# Editing a minibinder against a MerR family regulator

The target is a MerR family transcriptional regulator from Actinomycetota.

Target sequence: MLTVGRIAAATGLSPKAVRLYEAHGLIDPPERTAAGYRTYTDDAVPVLGFIRQAQALGLSLKEIKDILDLQRSGEQPCRLVTDLLDKHLADIDRRIADLEALRATLQRARAQADQAADRGDEALVCRIIENAAPAIH

Starting binder: GRPDKIRRIARLFDELIDLVLDKDPELLDILFAAEEYFQENYGNFTDEEVEALIEILEELIEENQ

Nothing here is measured: every structure and every effect on binding is a computed prediction, best taken as an educated guess.

## Glutamate 35 to glutamine

What happens if we change the binder's glutamate 35 to glutamine, in helix 2? The design scores above the start and becomes the template, the running best on which edits are made. Both side chains rest against target Tyr37, so the contacts do not explain the gain. Perhaps a neutral amide is easier than a charge to shield from water beside that ring.

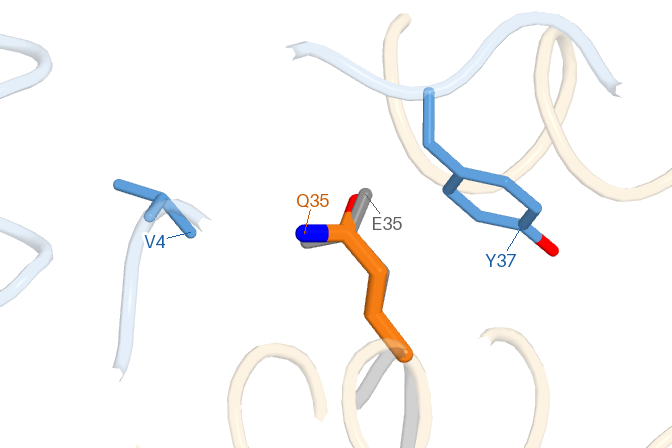
Glutamate 35 to glutamine, with the old side chain in gray, the new one in orange, and target Val4 and Tyr37 in blue. Each close-up shows one of several predicted models, with close polar atoms joined by dashes; a bond that most other predictions lack is treated as absent in the text.

## Leucine 28 to valine

How does leucine 28 to valine, also in helix 2, fare? It ranks worse, and the template stays. Leu28 lies against target Lys16, whereas the valine design cannot be placed reliably. Valine may be too short to reach the lysine's hydrocarbon stem, and it is less suited to helices.

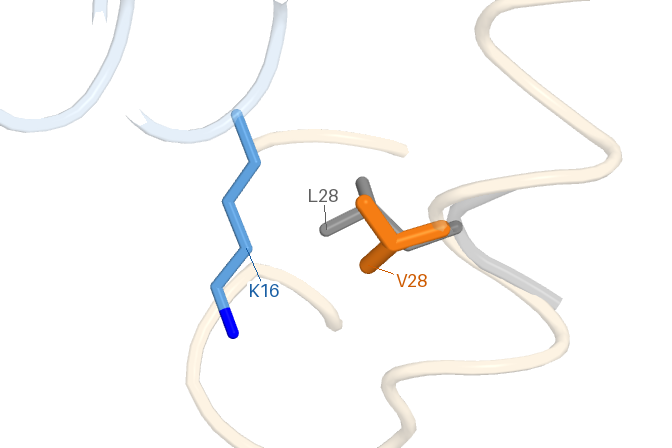
Leucine 28 to valine, beside target Lys16.

## Leucine 28 to alanine

And leucine 28 to alanine? This design scores far below the template, so leucine remains. The contact with target Lys16 again gives way to an uncertain arrangement. Since alanine favors helices, lost reach is the likelier explanation for both results.

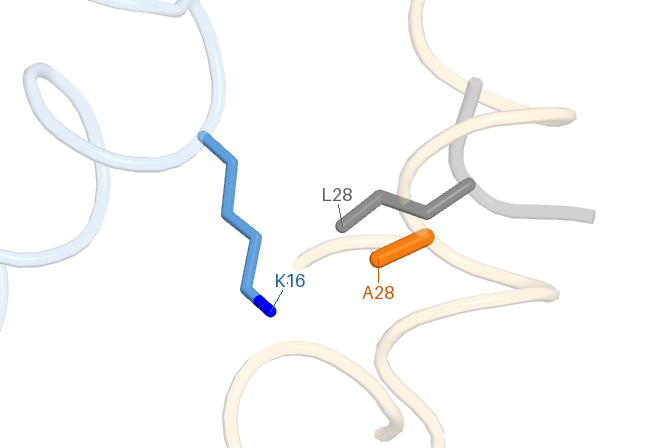
Leucine 28 to alanine, with target Lys16.

## Glutamine 39 to methionine

What would you expect from glutamine 39 to methionine, further along helix 2? The modelled interface deteriorates, and the edit is dropped. Gln39 touches target Thr3 and Tyr37, but methionine yields no trustworthy placement. A polar amide may suit these target loops better.

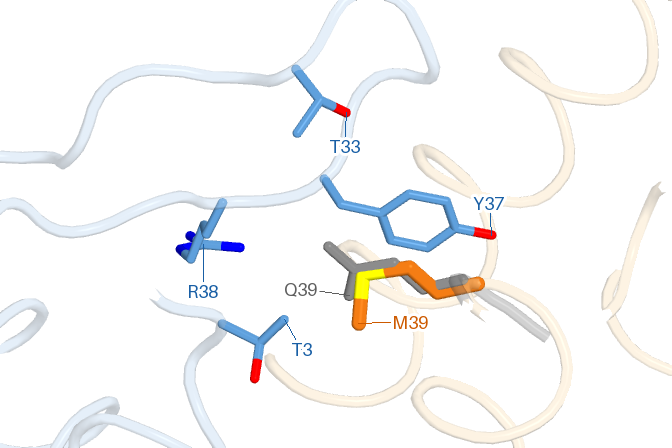
Glutamine 39 to methionine, among target Thr3, Thr33, Tyr37 and Arg38.

## Tyrosine 42 to phenylalanine

What does removing a hydroxyl do, as in tyrosine 42 to phenylalanine? The design ranks worse, so Tyr42 stays in helix 2. Either ring only grazes target Ala35, and binder Glu36 even gains a salt bridge to target Arg6. The contacts leave this loss unexplained.

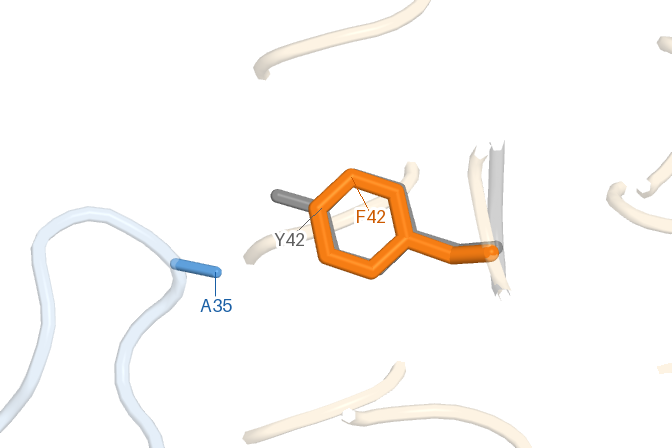
Tyrosine 42 to phenylalanine, near target Ala35.

## Leucine 21 to phenylalanine

Over in helix 1, where does leucine 21 to phenylalanine land? It scores above the template and replaces it. Leu21 meets target Arg19 and Leu20, while Phe21 covers Lys16 as well. Elsewhere, binder Glu36 gains a hydrogen bond to the backbone of target Gly5, and binder Phe32 loses touch with target Val4. The broader ring plausibly fits the nonpolar surface formed by the target's leucine and the stems of its lysine and arginine.

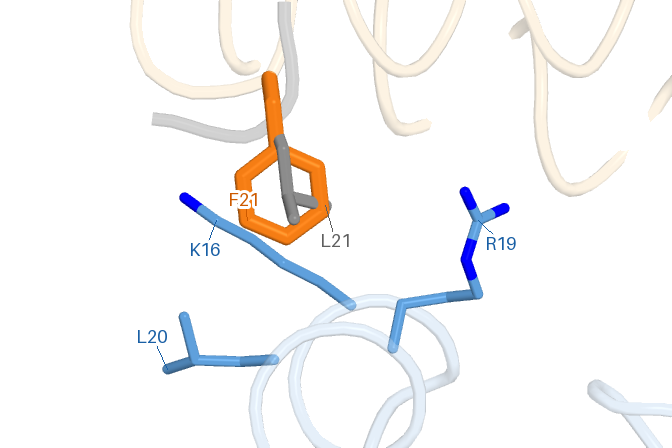
Leucine 21 to phenylalanine, with target Lys16, Arg19 and Leu20.

## Glutamate 51 to aspartate

What about glutamate 51 to aspartate, in helix 3? The design ranks about level with the template, which is retained. Neither acid makes a lasting contact with the target, so side-chain length probably matters little here.

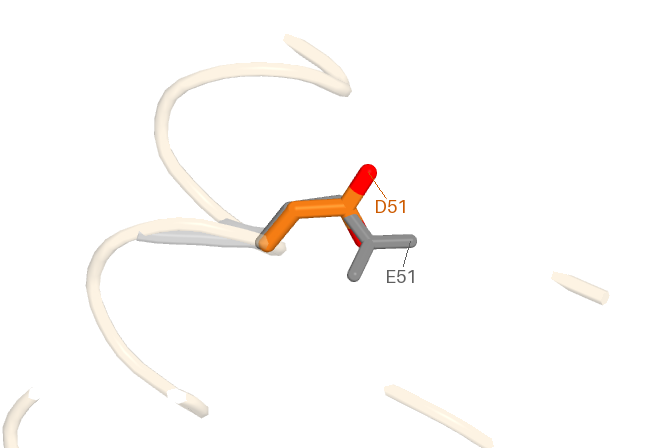
Glutamate 51 to aspartate, with no target residue close enough to draw.

## Leucine 16 to isoleucine

How does the binder take leucine 16 to isoleucine, in helix 1? It scores much as before, and the edit is not kept. Neither isomer steadily engages the target. A backbone hydrogen bond appears between binder Phe21 and target Lys16, without evident benefit.

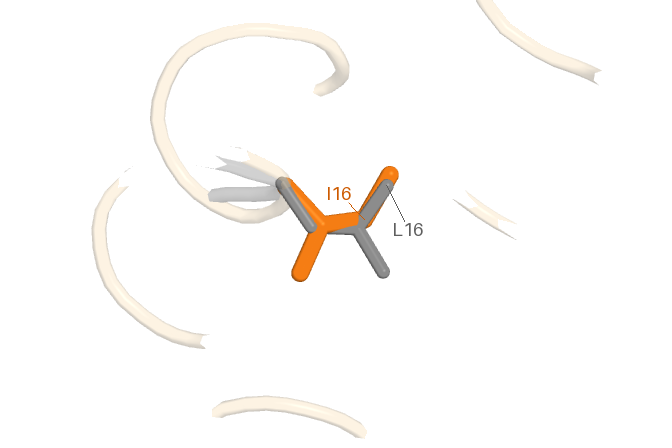
Binder leucine 16 to isoleucine, with no target residue in range.

## Glutamate 40 to tryptophan

What follows from glutamate 40 to tryptophan, in helix 2? The modelled interface deteriorates sharply, leaving the template in place. Glu40 forms a salt bridge with target Arg6. Tryptophan leans on target Thr3 and Arg6 but cannot pair with the charge, and binder Glu36 loses its hydrogen bond to target Gly5. The added surface apparently fails to repay those polar losses.

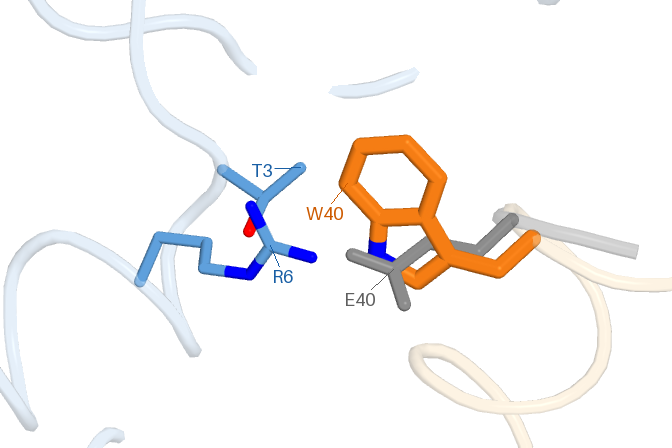
Glutamate 40 to tryptophan, beside target Thr3 and Arg6.

## Phenylalanine 32 to histidine

Suppose we exchange rings in helix 2, changing phenylalanine 32 to histidine? The design ranks far worse and is set aside. Phe32 sits against Pro15, Lys16 and Arg19 on a target helix, while with histidine the prediction settles on no dependable arrangement. A smaller, more polar ring is probably a poor cover for the nonpolar parts of those residues.

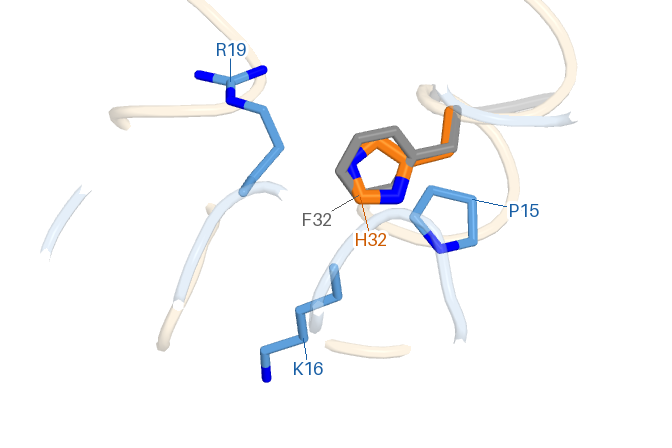
Phenylalanine 32 to histidine, laid onto the earlier design's pose, with target Pro15, Lys16 and Arg19.

## Alanine 10 to asparagine

Where would you place alanine 10 to asparagine, in helix 1? It scores roughly even with the template, which keeps alanine. Ala10 nestles against target Gly36 and Tyr37. Asparagine preserves both contacts and adds a hydrogen bond to the backbone of target Ala35. However, binder Gln35 parts from target Tyr37, and binder Gln39 from target Thr3, so gain and losses may cancel.

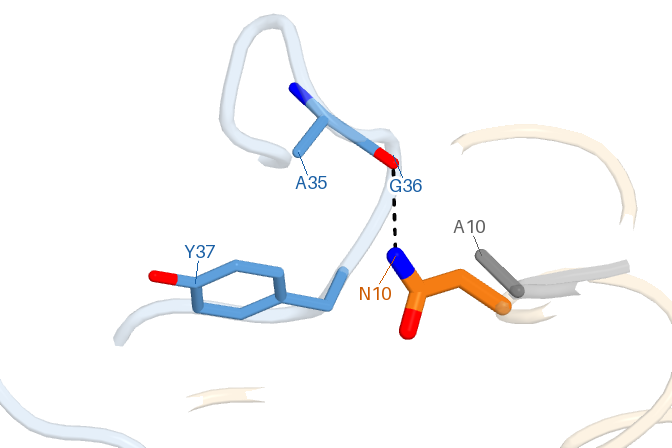
Alanine 10 to asparagine, next to target Ala35, Gly36 and Tyr37.

## Glutamate 40 to proline

What comes of glutamate 40 to proline? The design scores below the template, and glutamate stays. The salt bridge to target Arg6 disappears, and proline finds no regular partner, although binder Glu36 now presses against target Gly5. Proline may also strain helix 2, but the missing charge pair is what this design shares with the tryptophan one.

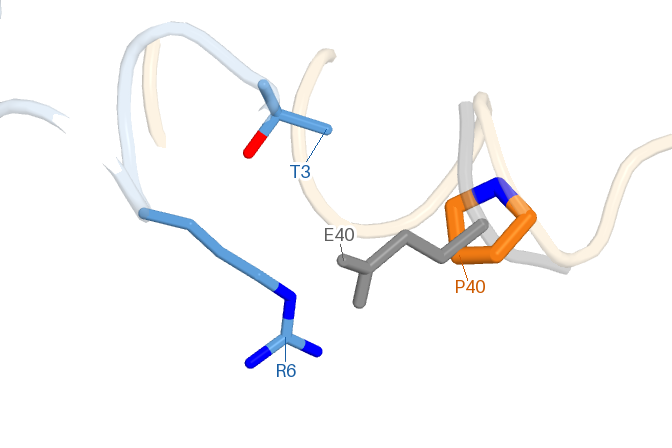
Glutamate 40 to proline, with target Thr3 and Arg6.

## Glutamate 36 to aspartate

How does a shorter acid do in helix 2, with glutamate 36 to aspartate? The modelled interface improves, and this design becomes the template. Both acids touch target Thr3 and form hydrogen bonds with it and with the backbone of target Gly5.

The differences lie elsewhere. Binder Phe38 now meets target Tyr37, binder Gln39 forms a hydrogen bond to the backbone of target Arg38, and binder Phe21 gains a backbone hydrogen bond with target Lys16. Holding the same partners on a shorter tether may draw the proteins closer. The Phe21 bond alone is an unlikely cause, since it also appears with Ile16 in the binder, to no advantage.

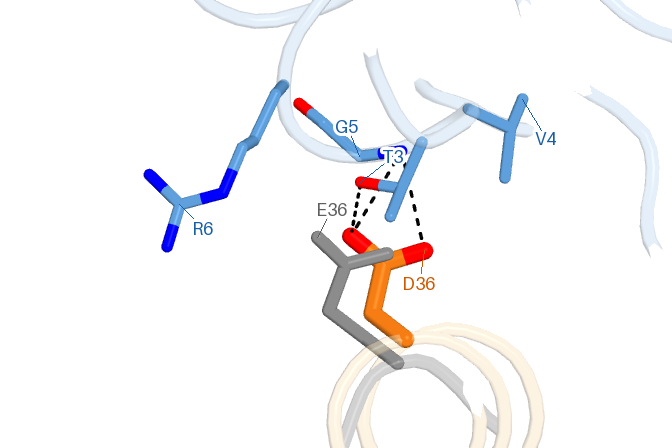
Glutamate 36 to aspartate, alongside target Thr3, Val4, Gly5 and Arg6.

## Phenylalanine 21 to asparagine

What is your guess for phenylalanine 21 to asparagine? It ranks worse, so the ring is retained. Phe21 spans target Lys16, Arg19 and Leu20 and has its backbone hydrogen bond with Lys16, whereas asparagine merely brushes that lysine. Together with the leucine comparison, this suggests that the site rewards broad nonpolar coverage.

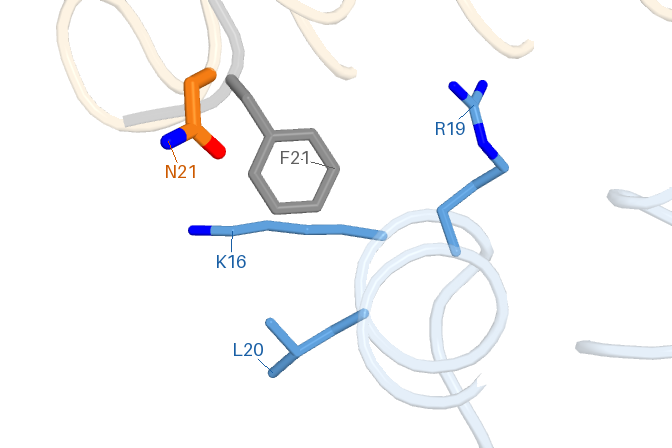
Phenylalanine 21 to asparagine, near target Lys16, Arg19 and Leu20.

## Asparagine 44 to aspartate

What does an added negative charge do, through asparagine 44 to aspartate? The ranking hardly moves, and the template stands. Neither residue at this helix 2 position keeps contact with the target, so the charge presumably has nothing to pair with.

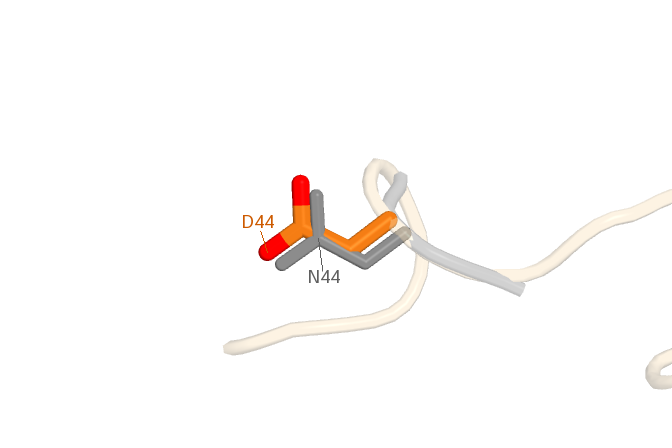
Asparagine 44 to aspartate, with no target residue near enough to show.

## Alanine 10 to phenylalanine

How about alanine 10 to phenylalanine? This design scores far below the template and is discarded. The ring adds target Ala35 to alanine's contacts with Gly36 and Tyr37. Yet binder Gln35 loses target Tyr37, and hydrogen bonds vanish between binder Phe21 and target Lys16 and between binder Asp36 and target Thr3. Since asparagine is tolerated, there seems to be some room here, but a large ring may wedge the partners apart.

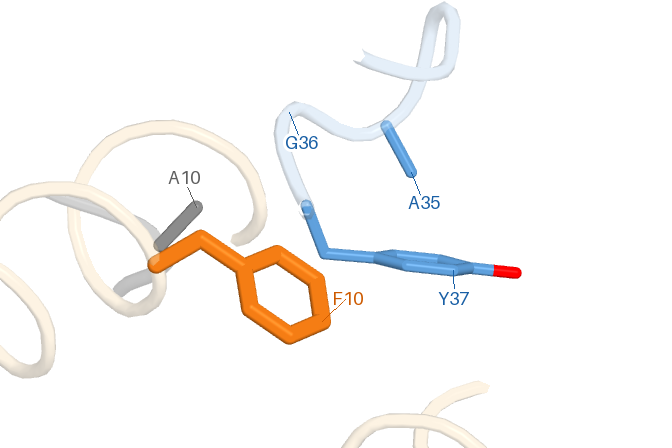
Alanine 10 to phenylalanine, with target Ala35, Gly36 and Tyr37.

## Leucine 19 to isoleucine

What results from changing the binder's leucine 19 to isoleucine, in helix 1? The design ranks about the same, and the edit is not carried forward. Neither side chain has a consistent target partner, and the binder probably accommodates both.

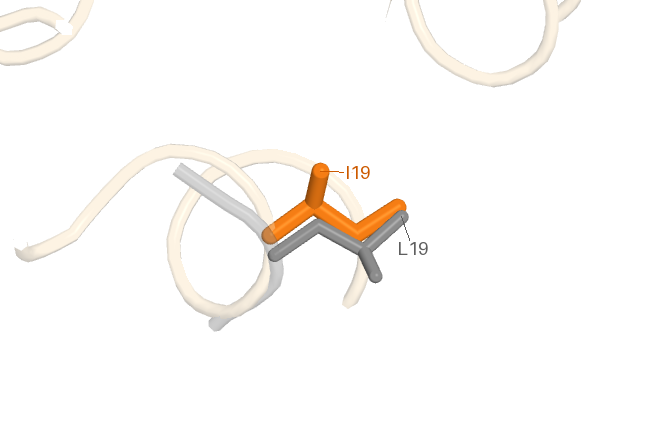
Binder leucine 19 to isoleucine, with no target residue close enough to appear.

## Glutamate 35 to glutamine, leucine 21 to phenylalanine and glutamate 36 to aspartate together

The best design overall carries these three edits. It ranks far better than the start, and its interface is predicted with confidence.

Final binder: GRPDKIRRIARLFDELIDLVFDKDPELLDILFAAQDYFQENYGNFTDEEVEALIEILEELIEENQ

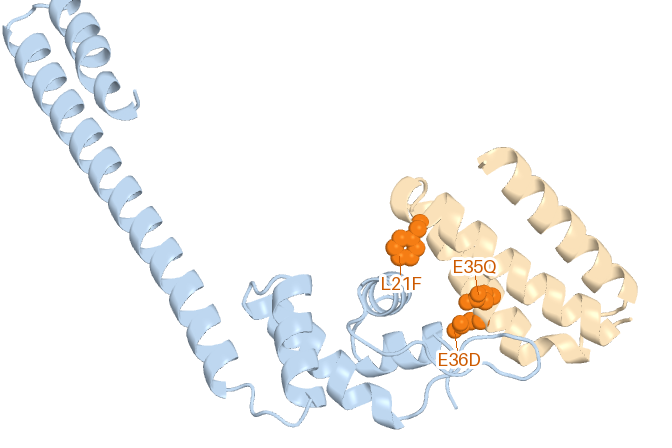
The whole final complex, with the target in pale blue, the binder in pale orange and the side chains that differ from the start as orange spheres.

## What does this target want from a binder?

The predictions favor large nonpolar side chains against the target helix bearing Pro15, Lys16, Arg19 and Leu20: phenylalanine at binder positions 21 and 32, and leucine at 28. Acids meet the target's positive charges, with binder Asp14 pairing with target Arg32 and Arg38, Asp18 with target Arg19, Asp22 with target Lys16, and Glu40 with target Arg6. Of these acids, only Glu40 is tested by edits.

Around target Thr3, Gly5, Tyr37 and Arg38, the predictions prefer polar binder residues: a short acid at 36 and glutamines at 35 and 39. Binder Phe38 also rests on target Tyr37, and binder Arg7 and Tyr42 lie against target Ala35, with tyrosine preferred to phenylalanine at 42. Binder position 10, facing target Gly36 and Tyr37, suits a modest side chain such as alanine or asparagine.

The predictions argue against smaller or more polar residues on the nonpolar patch, a bulky ring at binder position 10, methionine at 39 and loss of the acid at 40. Conservative edits away from the interface, at binder positions 16, 19, 44 and 51, make little predicted difference.